# Substitutions in a nanobody against a replication factor C domain protein

The target is a metazoan replication factor C C-terminal domain-containing protein.

Target sequence: MIITEQSPKRYPFNDDQVVPDCEWEVFLCETAAMIITEQSPKRLLEVRGRYYELLTHCIPPDIILKRILNELVANCDGTLKAEVTQLAAQYQAQSQLSSKAIFHLEAFTAKFMRIYKQFLEEGLESMGF

Starting nanobody, numbered sequentially along the chain: QVQLVESGGGSVQAGGSLRLSCAASGSISSFTVMGWYRQAPGKQRELVAAITIAGSTNYADFVKGRFTISRDNAKNTVYLQMNSLKPEDTAVYYCKALRRGAGGSGTWIDYWGQGTQVTVSS

Every structure and binding outcome described here was computed, not measured.

1. The first trial paired Thr52His with Ile53Thr in the nanobody's CDR2. Thr52 rested on target Leu120 and Leu124, while Ile53 grazed Tyr116 and Leu120. The variant was predicted to bind more loosely than the starting baseline. Both new side chains reached target Phe119, with His52 hydrogen bonding to its backbone, but binder Arg100 lost its contact with Phe119 and its salt bridge to Glu122. Those losses may have outweighed the gains.

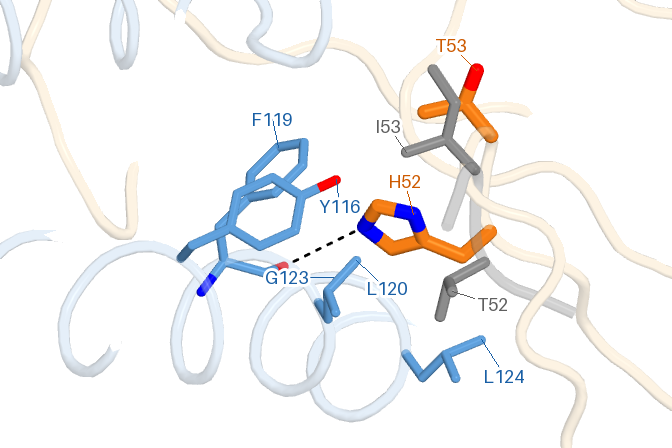
Thr52His and Ile53Thr near target Phe119, Leu120 and Leu124, with old side chains in gray, new ones in orange and target residues in blue. In every panel, a dashed line is a polar contact in that particular model; only those that persist from model to model count as bonds in the text.

2. Met34Tyr changed a CDR1 residue that hardly met target Met127, and Asn58Arg changed a CDR2 residue lying against Phe129. The pair seemed not to matter for predicted binding. Tyr34 stayed peripheral, and Arg58 added target Leu124 to its contacts, apparently to little benefit.

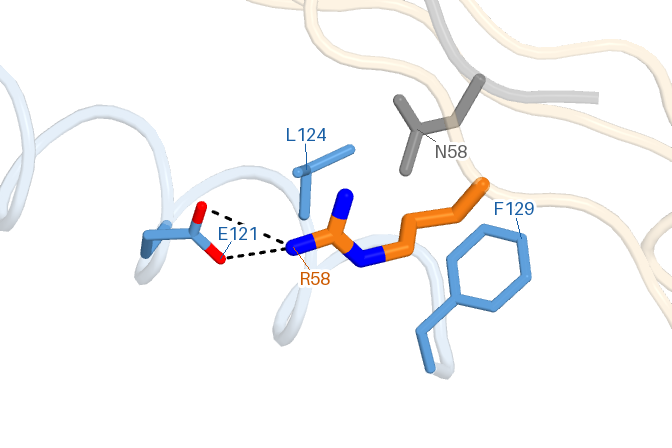
Asn58Arg with target Glu121, Leu124 and Phe129.

3. Ile53Ser and Asn58Glu replaced the binder's light touch on target Tyr116 and Leu120 and its contact with Phe129. Modelled binding held steady against the baseline. Ser53 hydrogen bonded to Tyr116, and Glu58 lay against Leu124 and Phe129, as arginine had. With opposite charges giving similar results, charge probably counted for little at position 58.

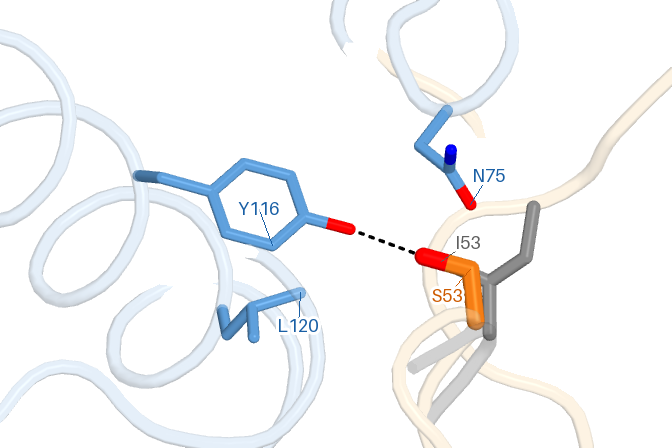
Ile53Ser with target Asn75, Tyr116 and Leu120.

4. This trial combined Ala50Met, Thr52Val and Arg100Tyr. In CDR2, Ala50 sat against target Met127 and Phe129, and Thr52 against Leu120 and Leu124. In CDR3, Arg100 touched Asp77 and Phe119 and formed the salt bridge with Glu122. The model expected binding to fall sharply, and it could not place the nanobody reliably. Crowding at position 50, the missing hydroxyl at 52 or the lost charge at 100 could each have contributed.

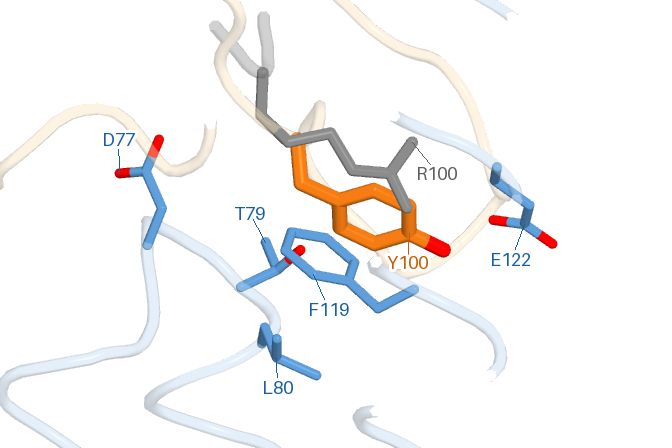
Arg100Tyr with target Asp77, Phe119 and Glu122.

5. Gly35Ile in CDR1 came with Tyr59Phe in CDR2. The original residues only brushed target Met127 and Phe129, respectively. The predicted call was a large reduction in binding, with no dependable pose. Glycine has no side chain, so a branched isoleucine may have demanded room that was unavailable near Met127, though Tyr59Phe could also have played a part.

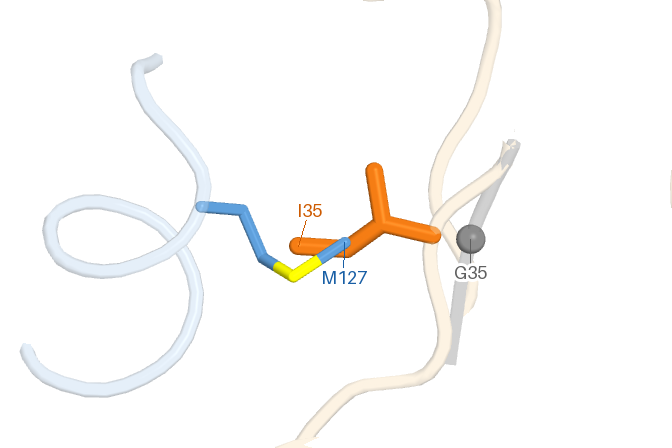
Gly35Ile near target Met127, with the variant overlaid on the earlier design's pose.

6. Asn58Gly removed the binder side chain lying on target Phe129, while Gly104Leu added one where CDR3 skimmed Thr79. Predicted binding was on par with the baseline. Gly58 largely let go of Phe129, and Leu104 found target Glu83, Ile115 and Phe119. Either a gain offset a loss, or neither contact mattered much.

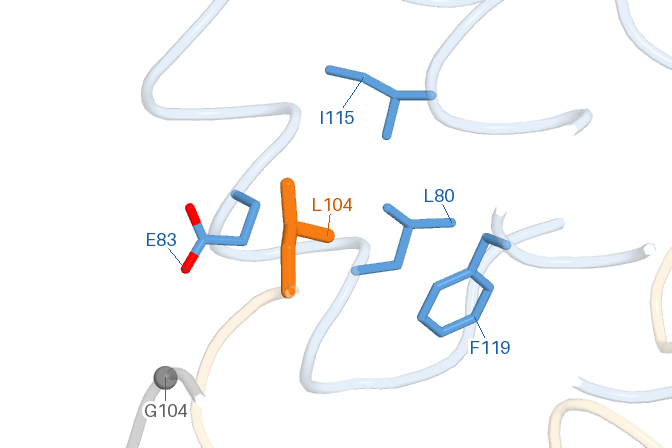
Gly104Leu with target Glu83, Ile115 and Phe119, with the old binder overlaid on the new pose.

7. Gly35Ser, at the fringe of target Met127, was joined by Leu98Lys in CDR3, where the leucine covered Gly123, Ser126 and Met127. The pair appeared to hurt predicted binding. Lys98 hydrogen bonded to Ser126 and still touched Met127, but left Gly123. Binder framework residue Tyr37 also lost its hydrogen bond to the Met127 backbone. A charged side chain may suit this largely nonpolar patch poorly, although Ser35 was not tested separately.

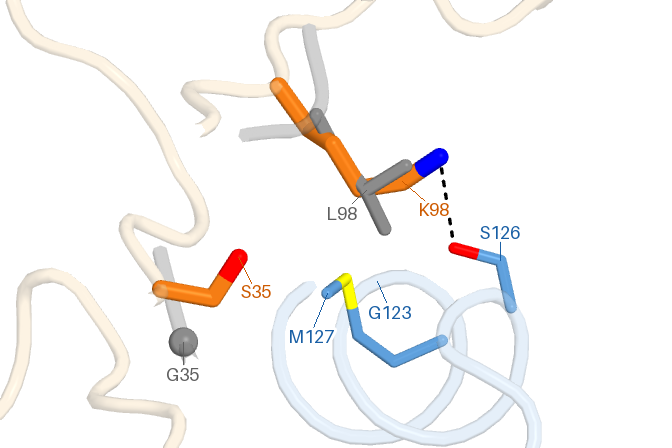
Leu98Lys and Gly35Ser with target Gly123, Ser126 and Met127.

8. Met34Leu, Ala50Ile and Thr52Val were tried together. Binder Met34 made only glancing contact with target Met127, whereas Ala50 met Met127 and Phe129, and Thr52 met Leu120 and Leu124. Computed binding deteriorated greatly, and no convincing pose emerged. As in trial 4, a larger residue at 50 accompanied valine at 52, suggesting that extra hydrophobicity was no substitute for fit here.

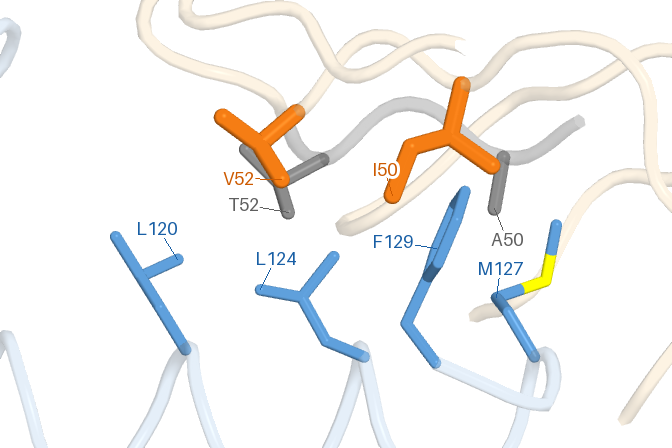
Ala50Ile and Thr52Val with target Leu120, Leu124, Met127 and Phe129.

9. Thr32Ala in CDR1 and Trp108Phe in CDR3 trimmed two side chains that touched target Phe119. Trp108 also spanned Glu122, Gly123 and Ser126. The model expected binding to rise substantially, and this variant became the baseline. Ala32 kept Phe119 and made a backbone hydrogen bond to target Asp77, while Phe108 retained Glu122, Gly123 and Ser126. Binder Ile53 gained Cys76 and Phe119, although Arg100 lost its salt bridge. The smaller side chains may have let the loops settle closer, but the credit belongs to the pair.

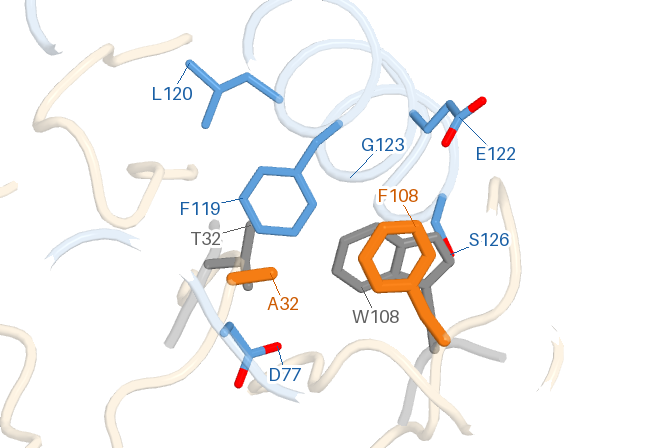
Trp108Phe and Thr32Ala with target Asp77, Phe119, Glu122, Gly123 and Ser126.

10. Ser30Leu and Met34Val altered two CDR1 residues that scarcely reached target Asp77 and Met127, respectively. The prediction was much weaker binding than the new baseline. Leu30 only grazed target Cys76, and Val34 remained marginal. Binder Ala32 lost its hold on Asp77, hydrogen bond included, and Ala50 came off Met127. The loop seems to have given up an anchor without finding another.

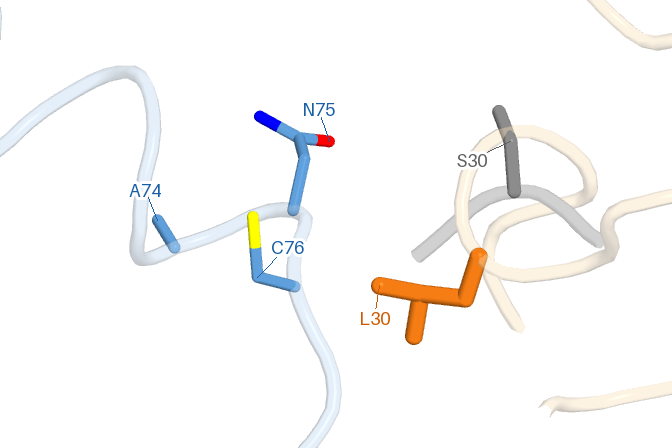
Ser30Leu with target Ala74, Asn75 and Cys76, with the old binder overlaid on the new pose.

11. Tyr59Arg in CDR2 was paired with Arg99Phe in CDR3. The old side chains sat just within reach of target Phe129 and Asp77, respectively. The variant was predicted to bind far more loosely. Arg59 stayed peripheral, while Phe99 pressed against Asp77. Binder Arg100 regained its salt bridge, but Ala32 lost Asp77 and Ile53 lost Cys76. An aromatic ring is a poor partner for a carboxylate and may have displaced CDR1 from this target loop.

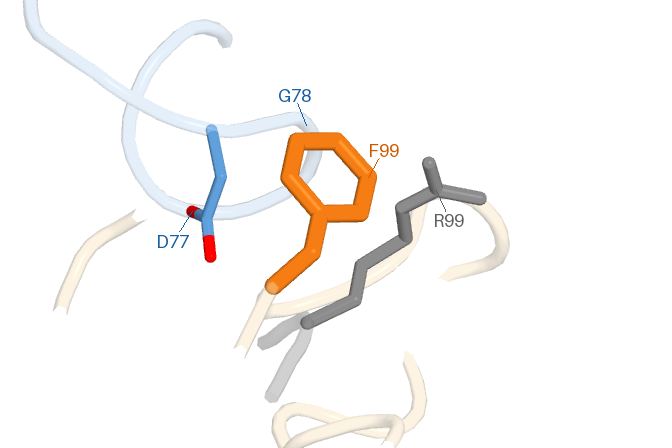
Arg99Phe with target Asp77 and Gly78.

12. Ser30Leu returned alongside Ile53Gly and Asn58Lys. In the baseline, Ser30 brushed target Asp77, Ile53 lay against Asn75, Cys76 and Phe119, and Asn58 touched Leu124 and Phe129. The set appeared to hurt predicted binding badly. Leu30 reached Asn75 and Lys58 kept the asparagine's partners, but Gly53 barely met Leu120, and binder Ala32 again lost Asp77. Leucine's limited foothold probably did not repay the contacts surrendered.

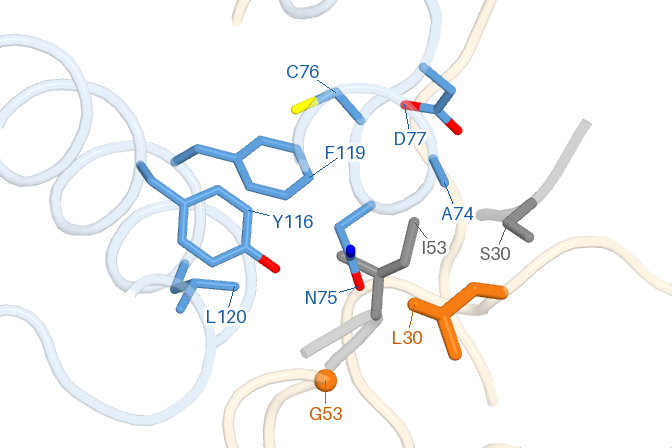
Ile53Gly and Ser30Leu with target Asn75, Cys76, Asp77, Phe119 and Leu120.

13. Val33Thr, Ala50Ile and Leu98Asn changed three binder residues surrounding target Met127. Val33 also touched Gly123, Ala50 touched Phe129, and Leu98 touched Gly123 and Ser126. Modelled binding declined from the baseline. Thr33 lost Gly123, Ile50 traded Met127 for Leu124, and Asn98 hydrogen bonded to the Gly123 backbone but left Ser126. Binder Tyr37 stopped packing against Met127, and Ala32 lost Asp77. A more polar, less snug enclosure for the methionine is a plausible cause.

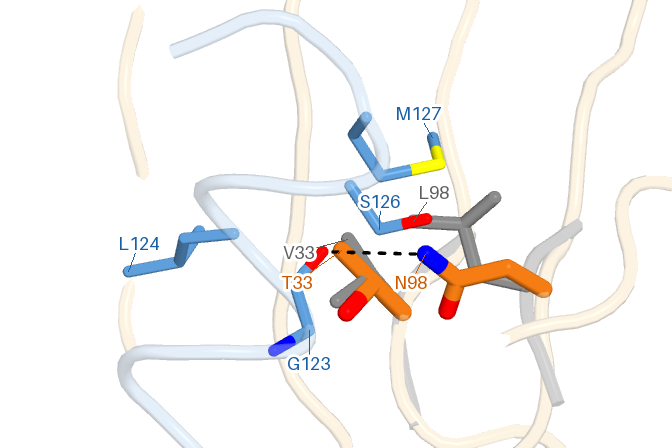
Leu98Asn and Val33Thr with target Gly123, Ser126 and Met127, with the old binder overlaid on the new pose.

14. Ser30Leu, Met34Val and Ile53Gly were combined. Binder Ser30 and Met34 had only faint contacts with target Asp77 and Met127, while Ile53 leaned on Asn75, Cys76 and Phe119. The model expected binding to rise, and all three were carried into the baseline. Leu30 now spread across Asn75, Cys76 and Asp77, and Val34 stayed marginal. Binder Ser29 hydrogen bonded to the Ala74 backbone and Arg100 recovered its salt bridge, though Ala32 lost Asp77. Only Ile53Gly separated this variant from trial 10, so removing the isoleucine probably made room for Leu30. Yet trial 12 also had Leu30 and Gly53, implying that Val34 or retaining Asn58 mattered too, for reasons the contacts leave unclear.

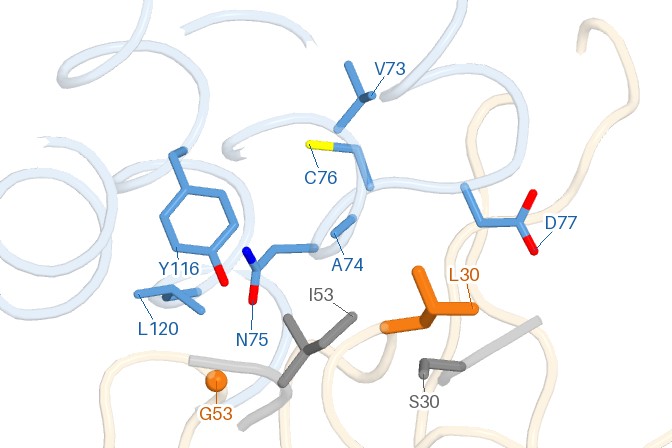
Ile53Gly and Ser30Leu with target Ala74, Asn75, Cys76 and Asp77.

15. Ser29His changed the CDR1 residue bonded to the backbone of target Ala74, and Lys96Phe changed a CDR3 residue resting on Met127. The predicted call was no appreciable change, so the baseline stayed. His29 preserved the hydrogen bond and added Asn75. Phe96 kept Met127 and binder Ala50 regained it, but Leu98 lost both Ser126 and Met127. Packing around the methionine seems to have been redistributed without net gain.

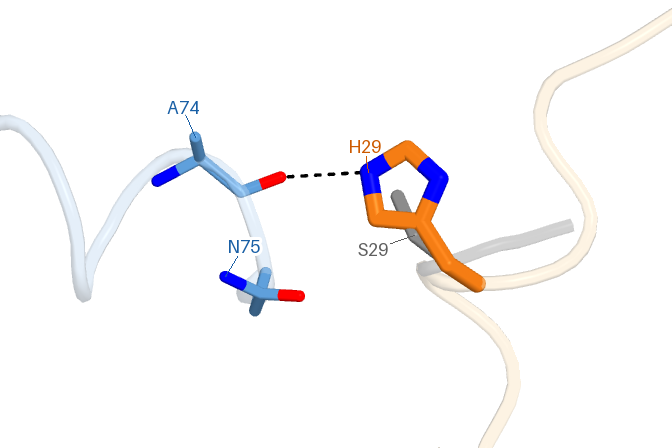
Ser29His with target Ala74 and Asn75.

16. This trial brought together Gly35Trp, Thr52Ile and Leu98Gln. Binder Gly35 bordered target Met127, Thr52 rested on Leu124, and Leu98 covered Gly123, Ser126 and Met127. Binding was predicted to be far looser, and the complex had no trustworthy pose. Tryptophan may have overfilled the space near Met127, and glutamine offered less nonpolar surface than leucine, but the three effects could not be separated.

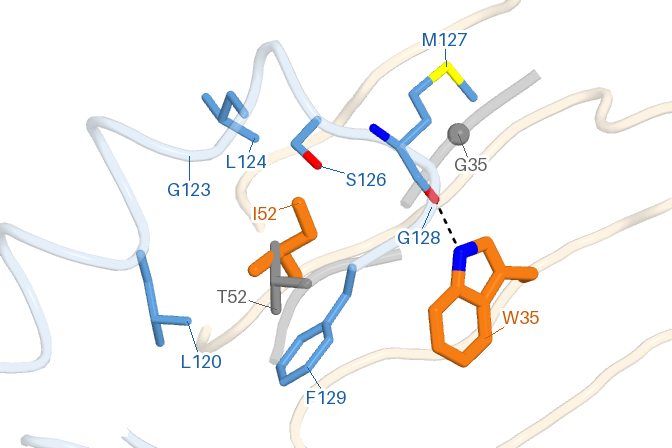
Thr52Ile and Gly35Trp with target Leu120, Leu124, Met127 and Phe129.

17. Ala32Thr and Phe108Trp restored two starting residues, accompanied by Gly103Thr in CDR3. Ala32 touched target Phe119, Phe108 touched Phe119, Glu122 and Gly123, and Gly103 skimmed Thr79. The set seemed to hurt predicted binding severely. Thr32 hydrogen bonded to Asp77 and Trp108 added Ser126, while Thr103 found no stable partner. However, binder Ser29 lost its bond to Ala74, and Leu30 slipped off Asn75 and Cys76. Consistent with trial 9, the bulkier pair may have hindered CDR1 from seating, though Thr103 could share responsibility.

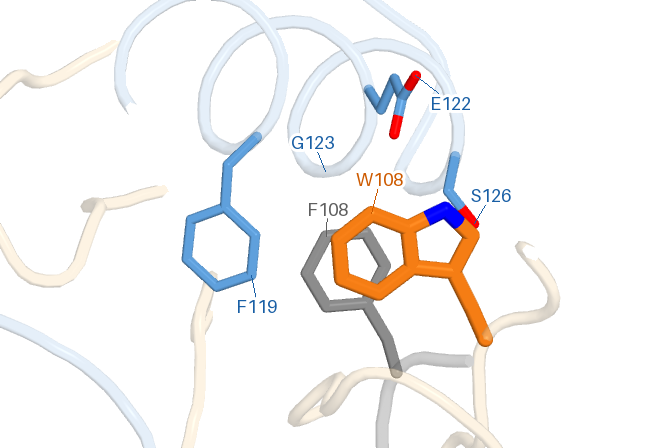
Phe108Trp with target Phe119, Glu122, Gly123 and Ser126.

The best design overall came from trial 14, carrying Ser30Leu, Thr32Ala, Met34Val, Ile53Gly and Trp108Phe. It had a confidently modelled interface and was predicted to bind far better than the starting nanobody.

Final sequence: QVQLVESGGGSVQAGGSLRLSCAASGSISLFAVVGWYRQAPGKQRELVAAITGAGSTNYADFVKGRFTISRDNAKNTVYLQMNSLKPEDTAVYYCKALRRGAGGSGTFIDYWGQGTQVTVSS

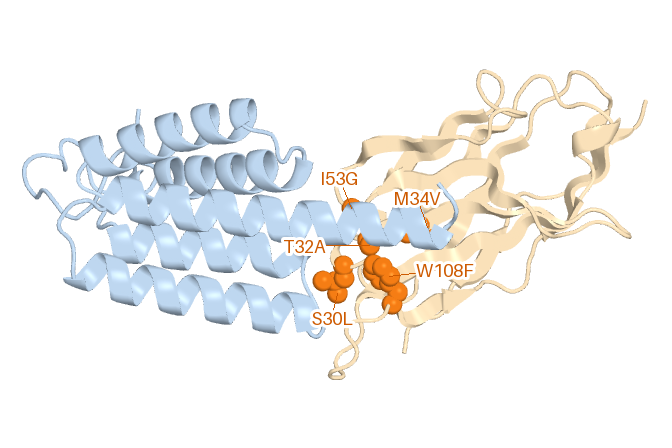
The whole final complex, with the target in pale blue, the binder in pale orange and side chains that differ from the start as orange spheres.

Against this target, the predictions favor a close, mostly nonpolar fit along the helix running from Phe119 to Met127 and onto Phe129. Binder Val33, Tyr37, Leu47, Lys96 and Leu98 surround Met127, with Tyr37 also bonding to its backbone. Beside Phe119, the preferred pairing is a small alanine at binder position 32 and phenylalanine at 108.

At the target's Ala74 to Asp77 stretch, the predictions favor leucine at binder position 30 together with glycine at 53 and valine at 34, plus a hydrogen bonding side chain at 29. Binder Arg99 and Arg100 complement target Asp77 and Glu122 in the final model, although the Glu122 salt bridge did not track the outcomes on its own. Position 58 appears fairly tolerant, with lysine a possible exception.

The substitutions to avoid are those that enlarge binder Gly35 or Ala50, replace Thr52, or put a polar residue in place of Leu98. Each appeared only in variants with weaker predicted binding, though always alongside other changes.